Interviewer: The target is the bacterial molybdopterin synthase sulfur carrier subunit.

Target sequence: MRIHIKYLVNIRELTGKKQEYVDFPNSSTLKDFADWLQEQYALVLPSRSIMTLLNGKNWNCYPEKIATKVQDGDEIVLFPPISGG

Starting minibinder: QPFTWSELLNYFDKVITVIRKAARRKDRRRAARELKKLLRRLRRDFGKRNDEIARAMLQFFNEILKALAGGGSFGDFFDIADDFYDFLYDLANQ

Structure prediction before any mutation:
């Protein structure tokens, strides 16, 4: 399955990209995404300081939290604090 | 129609990008011109919306434009943006 990841503000500087599409195995979760992200860019999630949205909703609001399954065509947005740069 | 998170974050990201570039270039006039264009687009696209998010975004833009007119530092712009980020962070956690 393929997900769309958007890197906003200072996150673009860490990744070198504004966005990317990444293929994940079926039944992958937000935890699998977080592990992938840490391996690729040394960026640690979850973070109280980084707004992490799955399809426009903070992942913290999903019943299963980080164990929430991602689906084909999902969008993840990472938005860091402006001043914490 | 409600203002979507995607639309809001796209506008907020554009505003921050303009401010960051202007700070590096020390070019407040260009920043003011670009921000006024963004505000005009926002009002055209969402001007009759009554939802809280649309109103908050318009207020944020107006605060930035007011600070530009008042001769404040670029630090003032980042402080305004940081306050708006905190508002959005709290809203996204509801």
């Amino acid at each position: 399955m393929r997900i769309h990841i958007k890197y906003l503000v200072n996150i673009r500087e860490l990744t070198g990209k504004k966005q990317e599409y990444v293929d994940f195995p079926n039944s992958s979760t937000l935890k699998d995404f977080a592990d992938w992200l840490q391996e690729q860019y040394a960026l640690v999630l979850p973070s109280r300081s980084i707004m992490t949205l799955l399809n426009g909703k903070n992942w913290n609001c999903y019943p299963e939290k980080i164990a929430t399954k991602v689906q084909d065509g999902d969008e993840i947005v990472l938005f860091p604090p402006i001043s914490g740069g | 129609q409600p203002f979507t998170w995607s639309e809001l974050l796209n506008y907020f990201d554009k505003v921050i990008t303009v401010i960051r570039k202007a700070a590096r270039r020390k070019d407040r006039r260009r920043a003011a011109r670009e921000l006024k264009k963004l505000l005009r687009r926002l009002r055209r696209d969402f001007g009759k919306r009554n939802d809280e998010i649309a109103r908050a975004m318009l207020q944020f833009f107006n605060e930035i434009l007011k600070a530009l007119a008042g001769g404040g530092s670029f630090g003032d712009f980042f402080d305004i943006a940081d306050d708006f980020y905190d508002f959005l962070y709290d809203l996204a956690n509801q």

Designer: All the structures and binding outcomes here are computed, not measured.

Interviewer: What is the expected effect of leucine in place of the binder's Arg20?

Designer: It is expected to weaken binding, so the starting design stays. Arg20, in helix 1, forms a hydrogen bond with the target's Asn10 and a salt bridge with its Glu13, despite the like charge of its Arg12 nearby. Leucine can form neither, and the mutant has no reliable bound position.

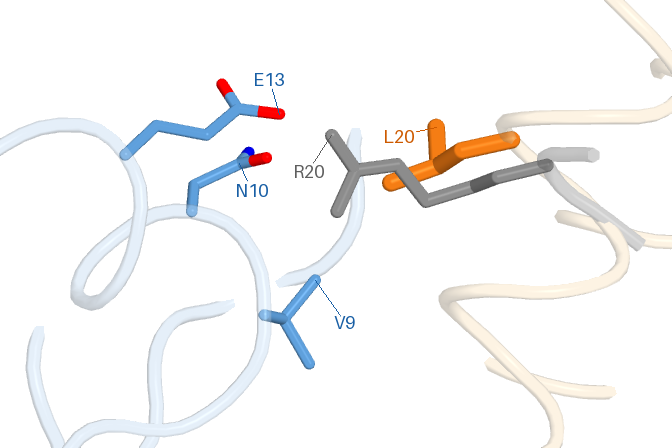
Leucine in place of Arg20 near the target's Val9, Asn10 and Glu13, with the old side chain gray, the new one orange and target residues blue. Throughout, dashed lines are the polar contacts of just the one model drawn; the text goes by what most predictions agree on, which may be fewer bonds.

Interviewer: What happens to binding with methionine in place of Leu9?

Designer: It likely falls sharply. Leu9, also in helix 1, rests against the target's hydrophobic strand residues Leu53 and Phe79. With methionine, the binder's placement is uncertain. Perhaps this surface needs a compact, branched shape as well as greasiness.

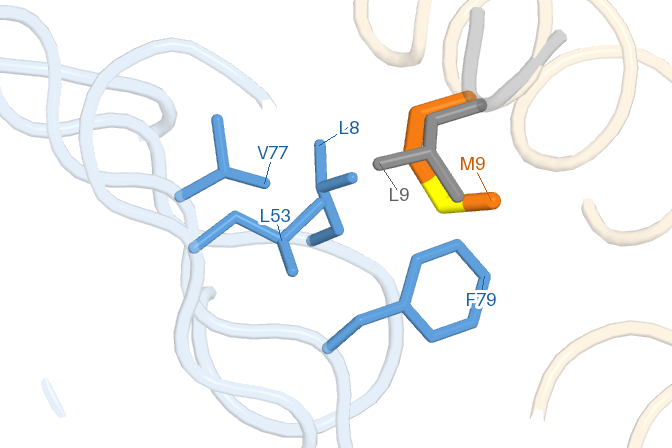
Methionine in place of Leu9, overlaid on the earlier pose, with the target's Leu8, Leu53, Val77 and Phe79.

Interviewer: Would valine in place of Asp13 bind less well than the best design so far?

Designer: Yes, far less well, by prediction. Asp13 in helix 1 makes a salt bridge with the target's Arg12. Valine has no charge to offer, which may be why no dependable complex emerges.

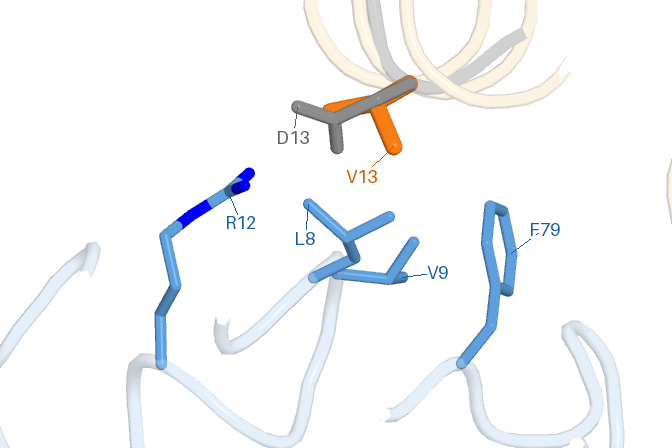
Valine in place of Asp13, overlaid on the earlier pose, with the target's Leu8, Val9 and Arg12.

Interviewer: What should we expect from isoleucine in place of Phe78 together with valine in place of Tyr85?

Designer: Much weaker predicted binding. Both sit in helix 4. Phe78 only grazes the target's Ile82, but Tyr85 lies against the target's Met51, Phe79, Pro80 and Pro81 and hydrogen bonds to the backbone of Ser49, Met51 and Phe79. The mutant cannot be placed reliably. I suspect the missing tyrosine, though this pair cannot settle that.

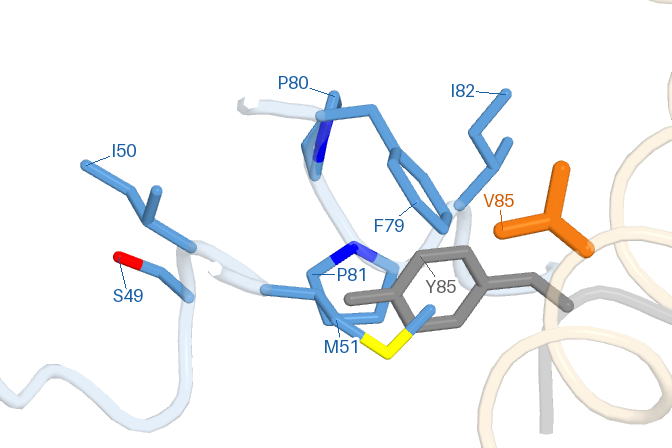
Valine in place of Tyr85, with the target's Ser49, Met51, Phe79, Pro80 and Pro81.

Interviewer: What happens with just isoleucine in place of Tyr85?

Designer: Binding likely drops steeply, and the binding mode is again unresolved. Isoleucine is hydrophobic, but it lacks the broad ring and the hydroxyl, so it probably cannot span the same patch or reach the target's backbone.

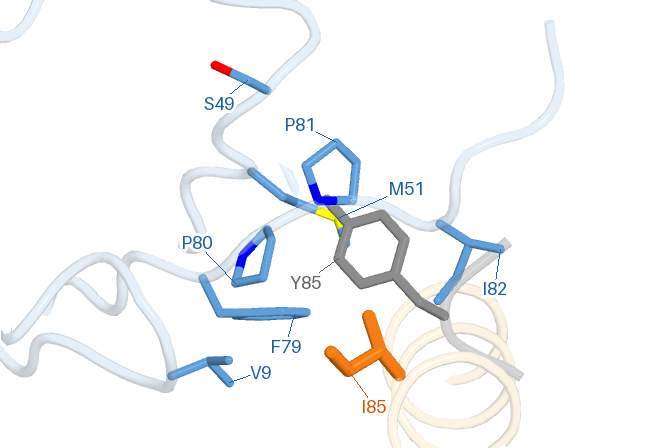
Isoleucine in place of Tyr85, with the target's Ser49, Met51, Phe79, Pro80 and Pro81.

Interviewer: Would methionine in place of Trp5 bind less well?

Designer: No, it is predicted to bind better, and it becomes the best design so far. Trp5 in helix 1 touches the target's Leu53 and Gly56 and hydrogen bonds to the Gly56 backbone. Methionine keeps only the touch on Gly56. Meanwhile, the binder's Ala92 gains contact with the target's Leu53 and a backbone hydrogen bond with Asn58, while its Tyr89 stops leaning on the target's Arg48 and its Asn93 loses a bond to Asn60. A slimmer side chain may let helix 4 settle differently.

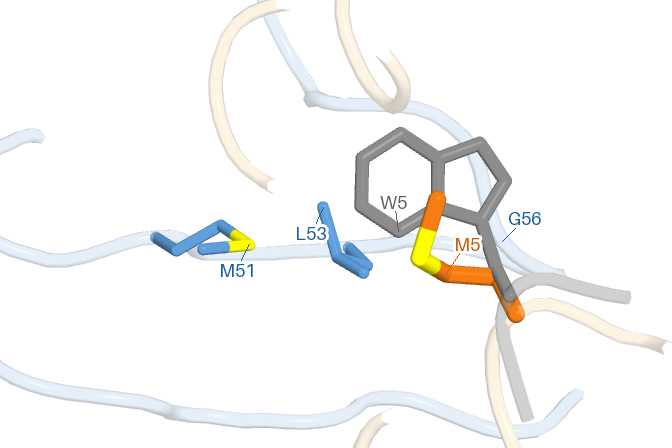
Methionine in place of Trp5, with the target's Met51, Leu53 and Gly56.

Interviewer: With Met5 carried forward, what is the expected effect of histidine in place of Tyr85?

Designer: It is expected to diminish binding. Histidine still meets the target's Met51, Phe79 and Ile82, and hydrogen bonds to the Pro80 backbone. But tyrosine's bonds to the Ser49 and Met51 backbone go, as does its packing against the prolines, and the binder's Ala92 leaves the target's Leu53. The smaller ring seems only a partial substitute.

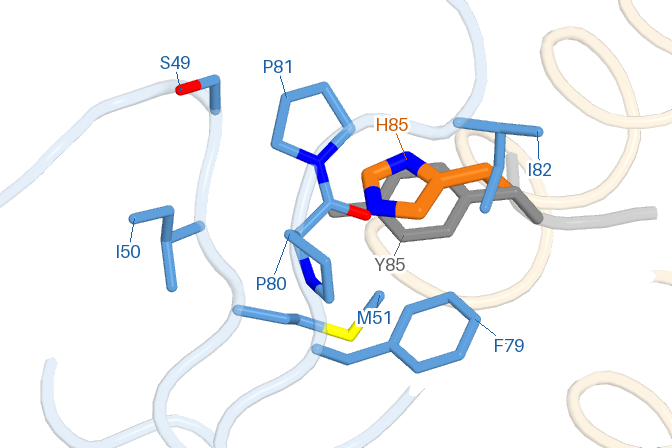
Histidine in place of Tyr85, with the target's Ser49, Met51, Phe79, Pro80 and Ile82.

Interviewer: And what happens with valine in place of Tyr85, this time as the only new mutation?

Designer: Binding likely goes down, and no trustworthy pose appears. Valine alone is thus enough to hurt, presumably because it is too short to cover the target's surface from Met51 to Ile82.

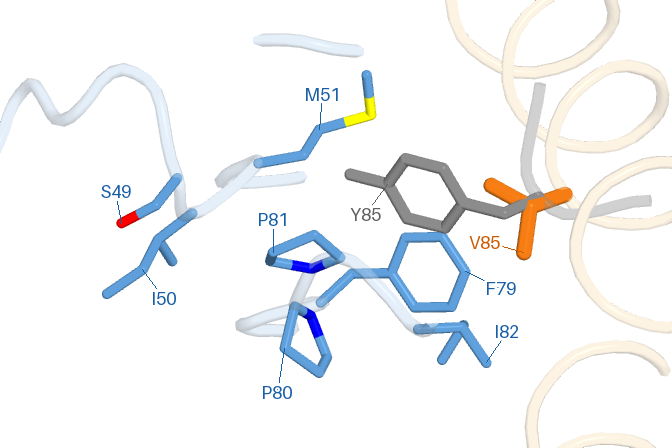
Valine in place of Tyr85, with the target's Met51, Phe79, Pro80, Pro81 and Ile82.

Interviewer: Would isoleucine in place of Phe78, with leucine in place of Asn93, bind less well?

Designer: Yes, the prediction is far worse. Phe78 brushes the target's Ile82, and Asn93, at the end of helix 4, rests on the target's Cys61. The mutant has no clear docking position. Those modest contacts don't explain so large a loss, and neither mutation can be singled out.

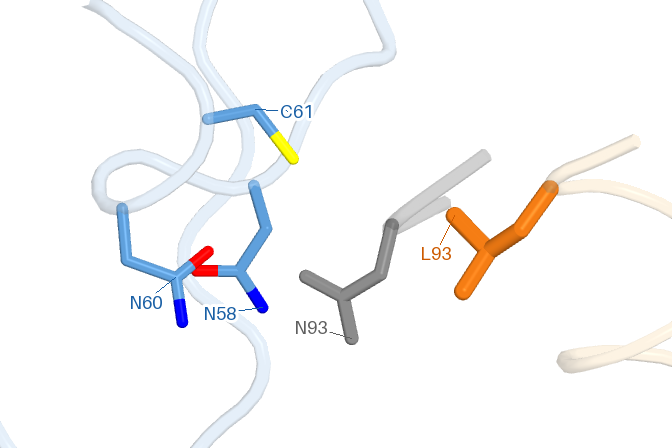
Leucine in place of Asn93, overlaid on the earlier pose, with the target's Asn58, Asn60 and Cys61.

Interviewer: What is expected from isoleucine in place of Tyr85 plus proline in place of Tyr89?

Designer: A large loss of predicted binding, with no reliable pose. Besides giving up the Tyr85 contacts, this removes Tyr89, which touches the target's Met51 and hydrogen bonds to its Arg48 backbone. Proline may also distort helix 4, but isoleucine alone already fares badly in the starting design, so proline's share is unknown.

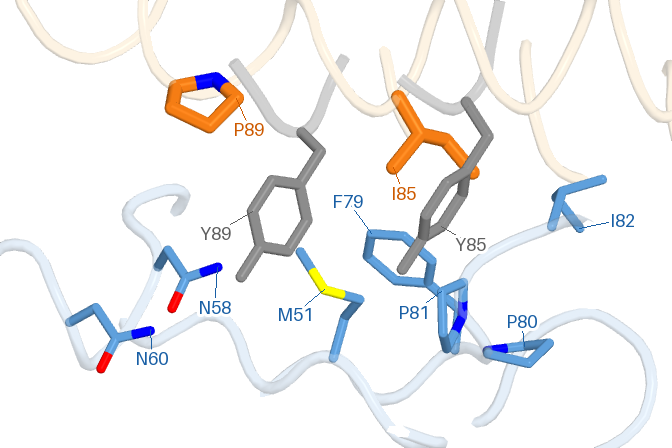
Isoleucine in place of Tyr85 and proline in place of Tyr89, with the target's Met51, Phe79, Pro80 and Pro81.

Interviewer: What happens to binding with tyrosine in place of Leu9?

Designer: It likely goes down. Here leucine touches the target's Met51 and Phe79. Tyrosine reaches Leu8, Leu53, Val77 and Phe79 and hydrogen bonds to the Gly56 backbone. The binder's Leu88 also gains the target's Phe79, while its Ala92 loses Leu53. The added contacts don't account for the decline, though the ring may fit less comfortably than leucine.

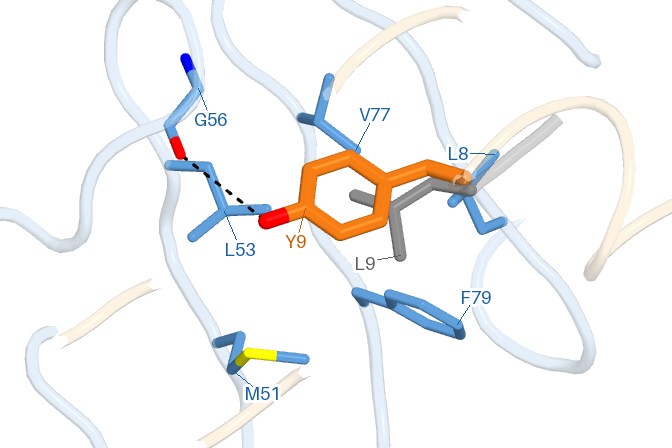
Tyrosine in place of Leu9, with the target's Leu8, Leu53, Gly56, Val77 and Phe79.

Interviewer: Would phenylalanine in place of Asp13 bind less well than the best design so far?

Designer: Yes, much less well in the prediction. Asp13 now touches the target's Leu8 and hydrogen bonds to the Val9 backbone, besides pairing with Arg12. Phenylalanine leaves the pose in doubt, as valine does, which suggests that hydrophobic groups, large or small, cannot replace this carboxylate.

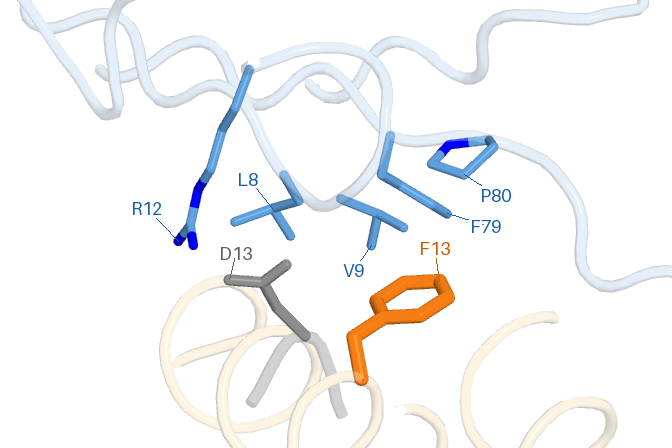
Phenylalanine in place of Asp13, with the target's Leu8, Val9 and Arg12.

Interviewer: What is the expected effect of tyrosine in place of Phe12 with glycine in place of Ile16?

Designer: It is expected to enhance binding greatly, and both helix 1 mutations are kept. Tyr12 retains phenylalanine's contacts with the target's Phe79 and Ile82 and adds hydrogen bonds to the Pro80 and Ile82 backbone. Ile16 sits against the target's Val9 and Ile82, which glycine hardly reaches.

Elsewhere, the binder's Leu9 gains the target's Leu8 and Val77, and its Arg20 gains Ile82. Its Tyr85 loses Ile82, and its Ser6 loses bonds to the target's Lys6 and Glu75. The hydroxyl may secure the target's loop while glycine makes room, but their effects can't be separated.

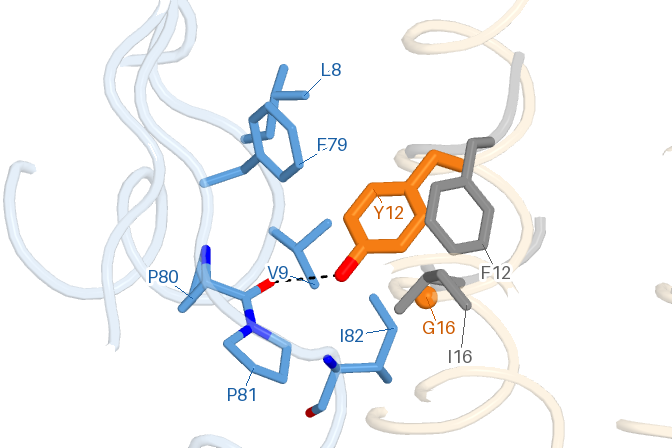
Tyrosine in place of Phe12 and glycine in place of Ile16, with the target's Val9, Phe79, Pro80 and Ile82.

Interviewer: On that design, what happens with serine in place of Tyr85?

Designer: Binding likely plunges. Tyr85 here lies against the target's Met51, Phe79, Pro80 and Pro81 without its earlier hydrogen bonds. Serine only skims that patch and misses Phe79, so the ring's bulk appears to matter in its own right.

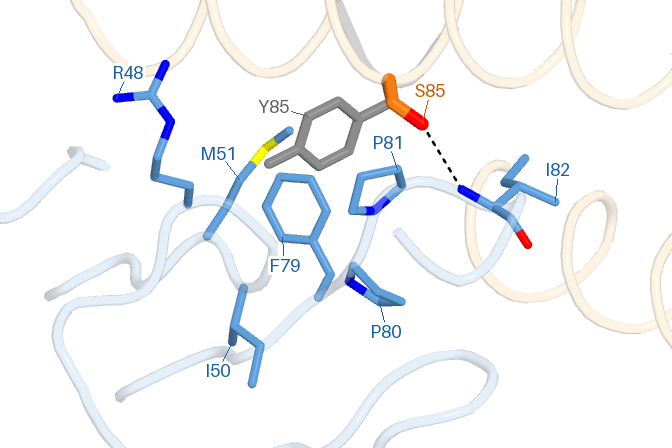
Serine in place of Tyr85, with the target's Met51, Phe79, Pro80 and Pro81.

Interviewer: Would phenylalanine in place of Leu9, with serine in place of Tyr89, bind less well?

Designer: Yes, it is predicted to. Phenylalanine keeps the target's Leu53 and Phe79 but gives up Leu8 and Val77. Serine, like Tyr89, touches the target's Met51. The binder's Tyr85 loses Met51, and its Asn93 loses the target's Cys61. Packing looks thinner, and either mutation could be responsible.

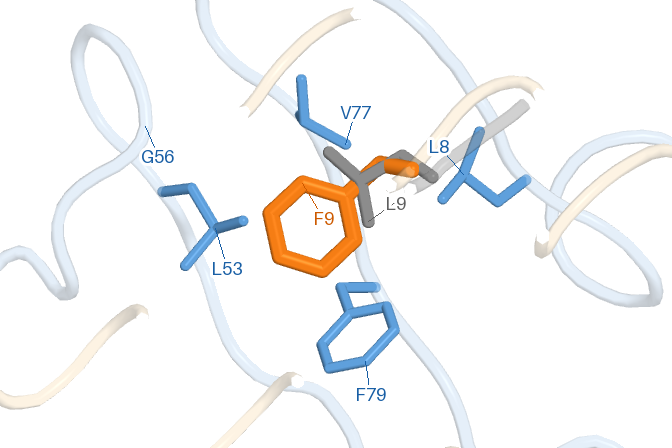
Phenylalanine in place of Leu9, with the target's Leu8, Leu53, Val77 and Phe79.

Interviewer: What should we expect from lysine in place of Arg20 and aspartate in place of Ala81?

Designer: Greatly diminished predicted binding, with no settled pose. Arg20 touches the target's Val9, Asn10 and Ile82, pairs with Glu13 and hydrogen bonds to the Ile82 backbone. Ala81 in helix 4 also nestles against that isoleucine. Lysine preserves the charge at position 20, whereas aspartate puts one beside a hydrophobic side chain. That could be costly, but it isn't isolated.

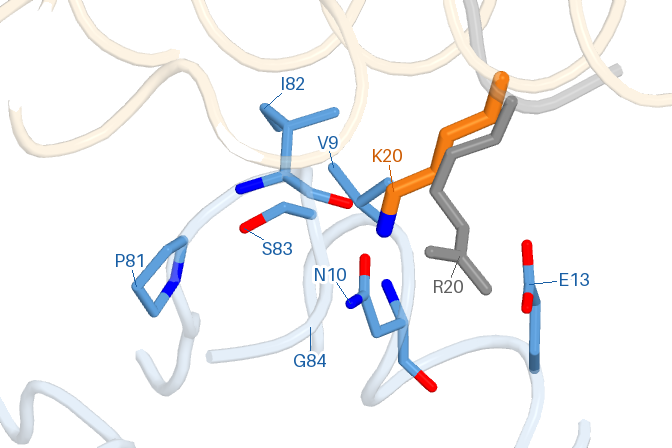
Lysine in place of Arg20, overlaid on the earlier pose, with the target's Val9, Asn10, Glu13 and Ile82.

Interviewer: What happens with leucine in place of Arg20 together with lysine in place of Asp82?

Designer: Binding likely goes up, and both are carried forward. Leucine keeps the contacts with the target's Val9, Asn10 and Ile82 but drops the salt bridge and hydrogen bond. The binder's Asp82, in helix 4, hydrogen bonds to the target's Ser83 and the backbone there and at Ile82, while lysine just brushes Ile82. The binder's Phe78 gains the target's Gly84.

Losing polar bonds doesn't explain a gain. Since leucine alone is predicted to weaken the starting design, the difference may come from Lys82 or from the mutations kept since, such as nearby Gly16.

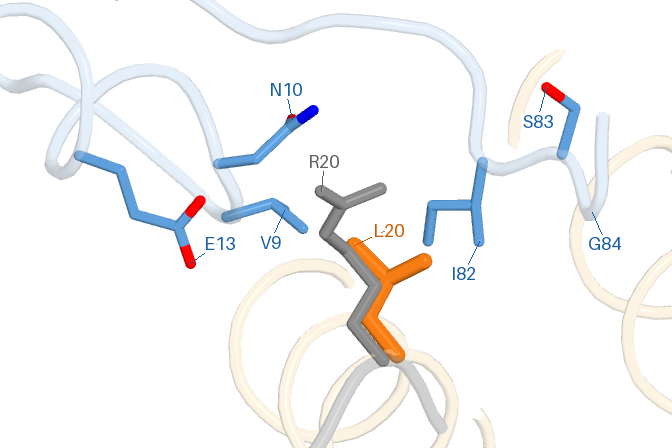
Leucine in place of Arg20, with the target's Val9, Asn10, Glu13 and Ile82.

Interviewer: Would valine in place of Arg28, with arginine in place of Lys36, bind less well?

Designer: No, about as well by prediction, so neither is kept. Both positions are in helix 2 and make no lasting contact with the target before or after.

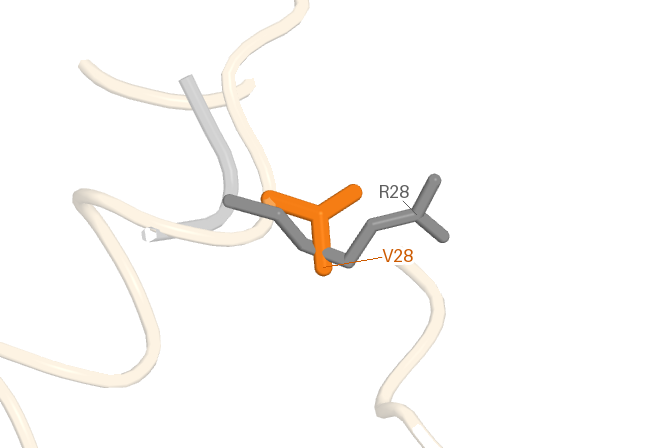
Valine in place of Arg28, with no target residue close enough to draw.

Interviewer: What is the expected effect of isoleucine in place of Tyr89?

Designer: It is expected to enhance binding, and it is kept. Tyrosine here touches only the target's Met51, whereas isoleucine also reaches Phe79. Although the binder's Tyr85 loses Met51 and its Leu88 loses Phe79, the branched side chain may suit this hydrophobic surface better.

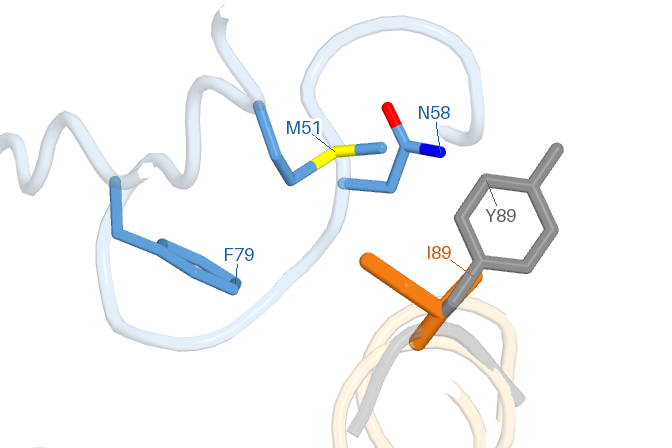
Isoleucine in place of Tyr89, with the target's Met51, Asn58 and Phe79.

Interviewer: Which design is best overall?

Designer: That one, carrying Met5, Tyr12, Gly16, Leu20, Lys82 and Ile89. It is predicted to bind far better than the start, with a confidently modelled interface.

Final sequence: QPFTMSELLNYYDKVGTVILKAARRKDRRRAARELKKLLRRLRRDFGKRNDEIARAMLQFFNEILKALAGGGSFGDFFDIAKDFYDFLIDLANQ

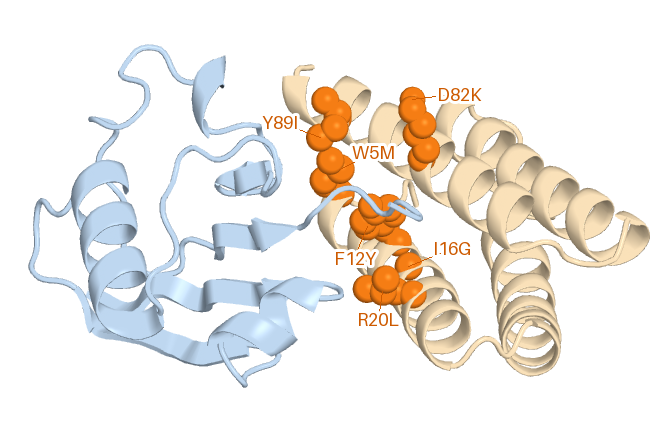
The final complex, with the target pale blue, the binder pale orange and side chains that differ from the start as orange spheres.

Interviewer: So what does this target want from a binder?

Designer: The predictions favor helices 1 and 4 covering the hydrophobic surface around the target's Leu53, Phe79 and Ile82. On the binder, they favor leucine at 9, tyrosine at 85 against the target's Phe79 and prolines, and aspartate at 13 to meet the target's Arg12. Methionine is preferred to tryptophan at 5, and isoleucine to tyrosine at 89.

Tyr12, bonding to the target's loop backbone, is favored together with Gly16, and Leu20 together with Lys82, though each is supported only as a pair. The final model also has the binder's Arg24 pairing with the target's Glu13, its Phe78 and Ala81 against Ile82, and its Ala92 and Asn93 bonding to Asn58.

The predictions argue against smaller side chains at 85, hydrophobic ones at 13, and methionine or aromatic rings at 9. Proline at 89, aspartate at 81 and isoleucine at 78 also call for caution, although each appears only alongside another mutation.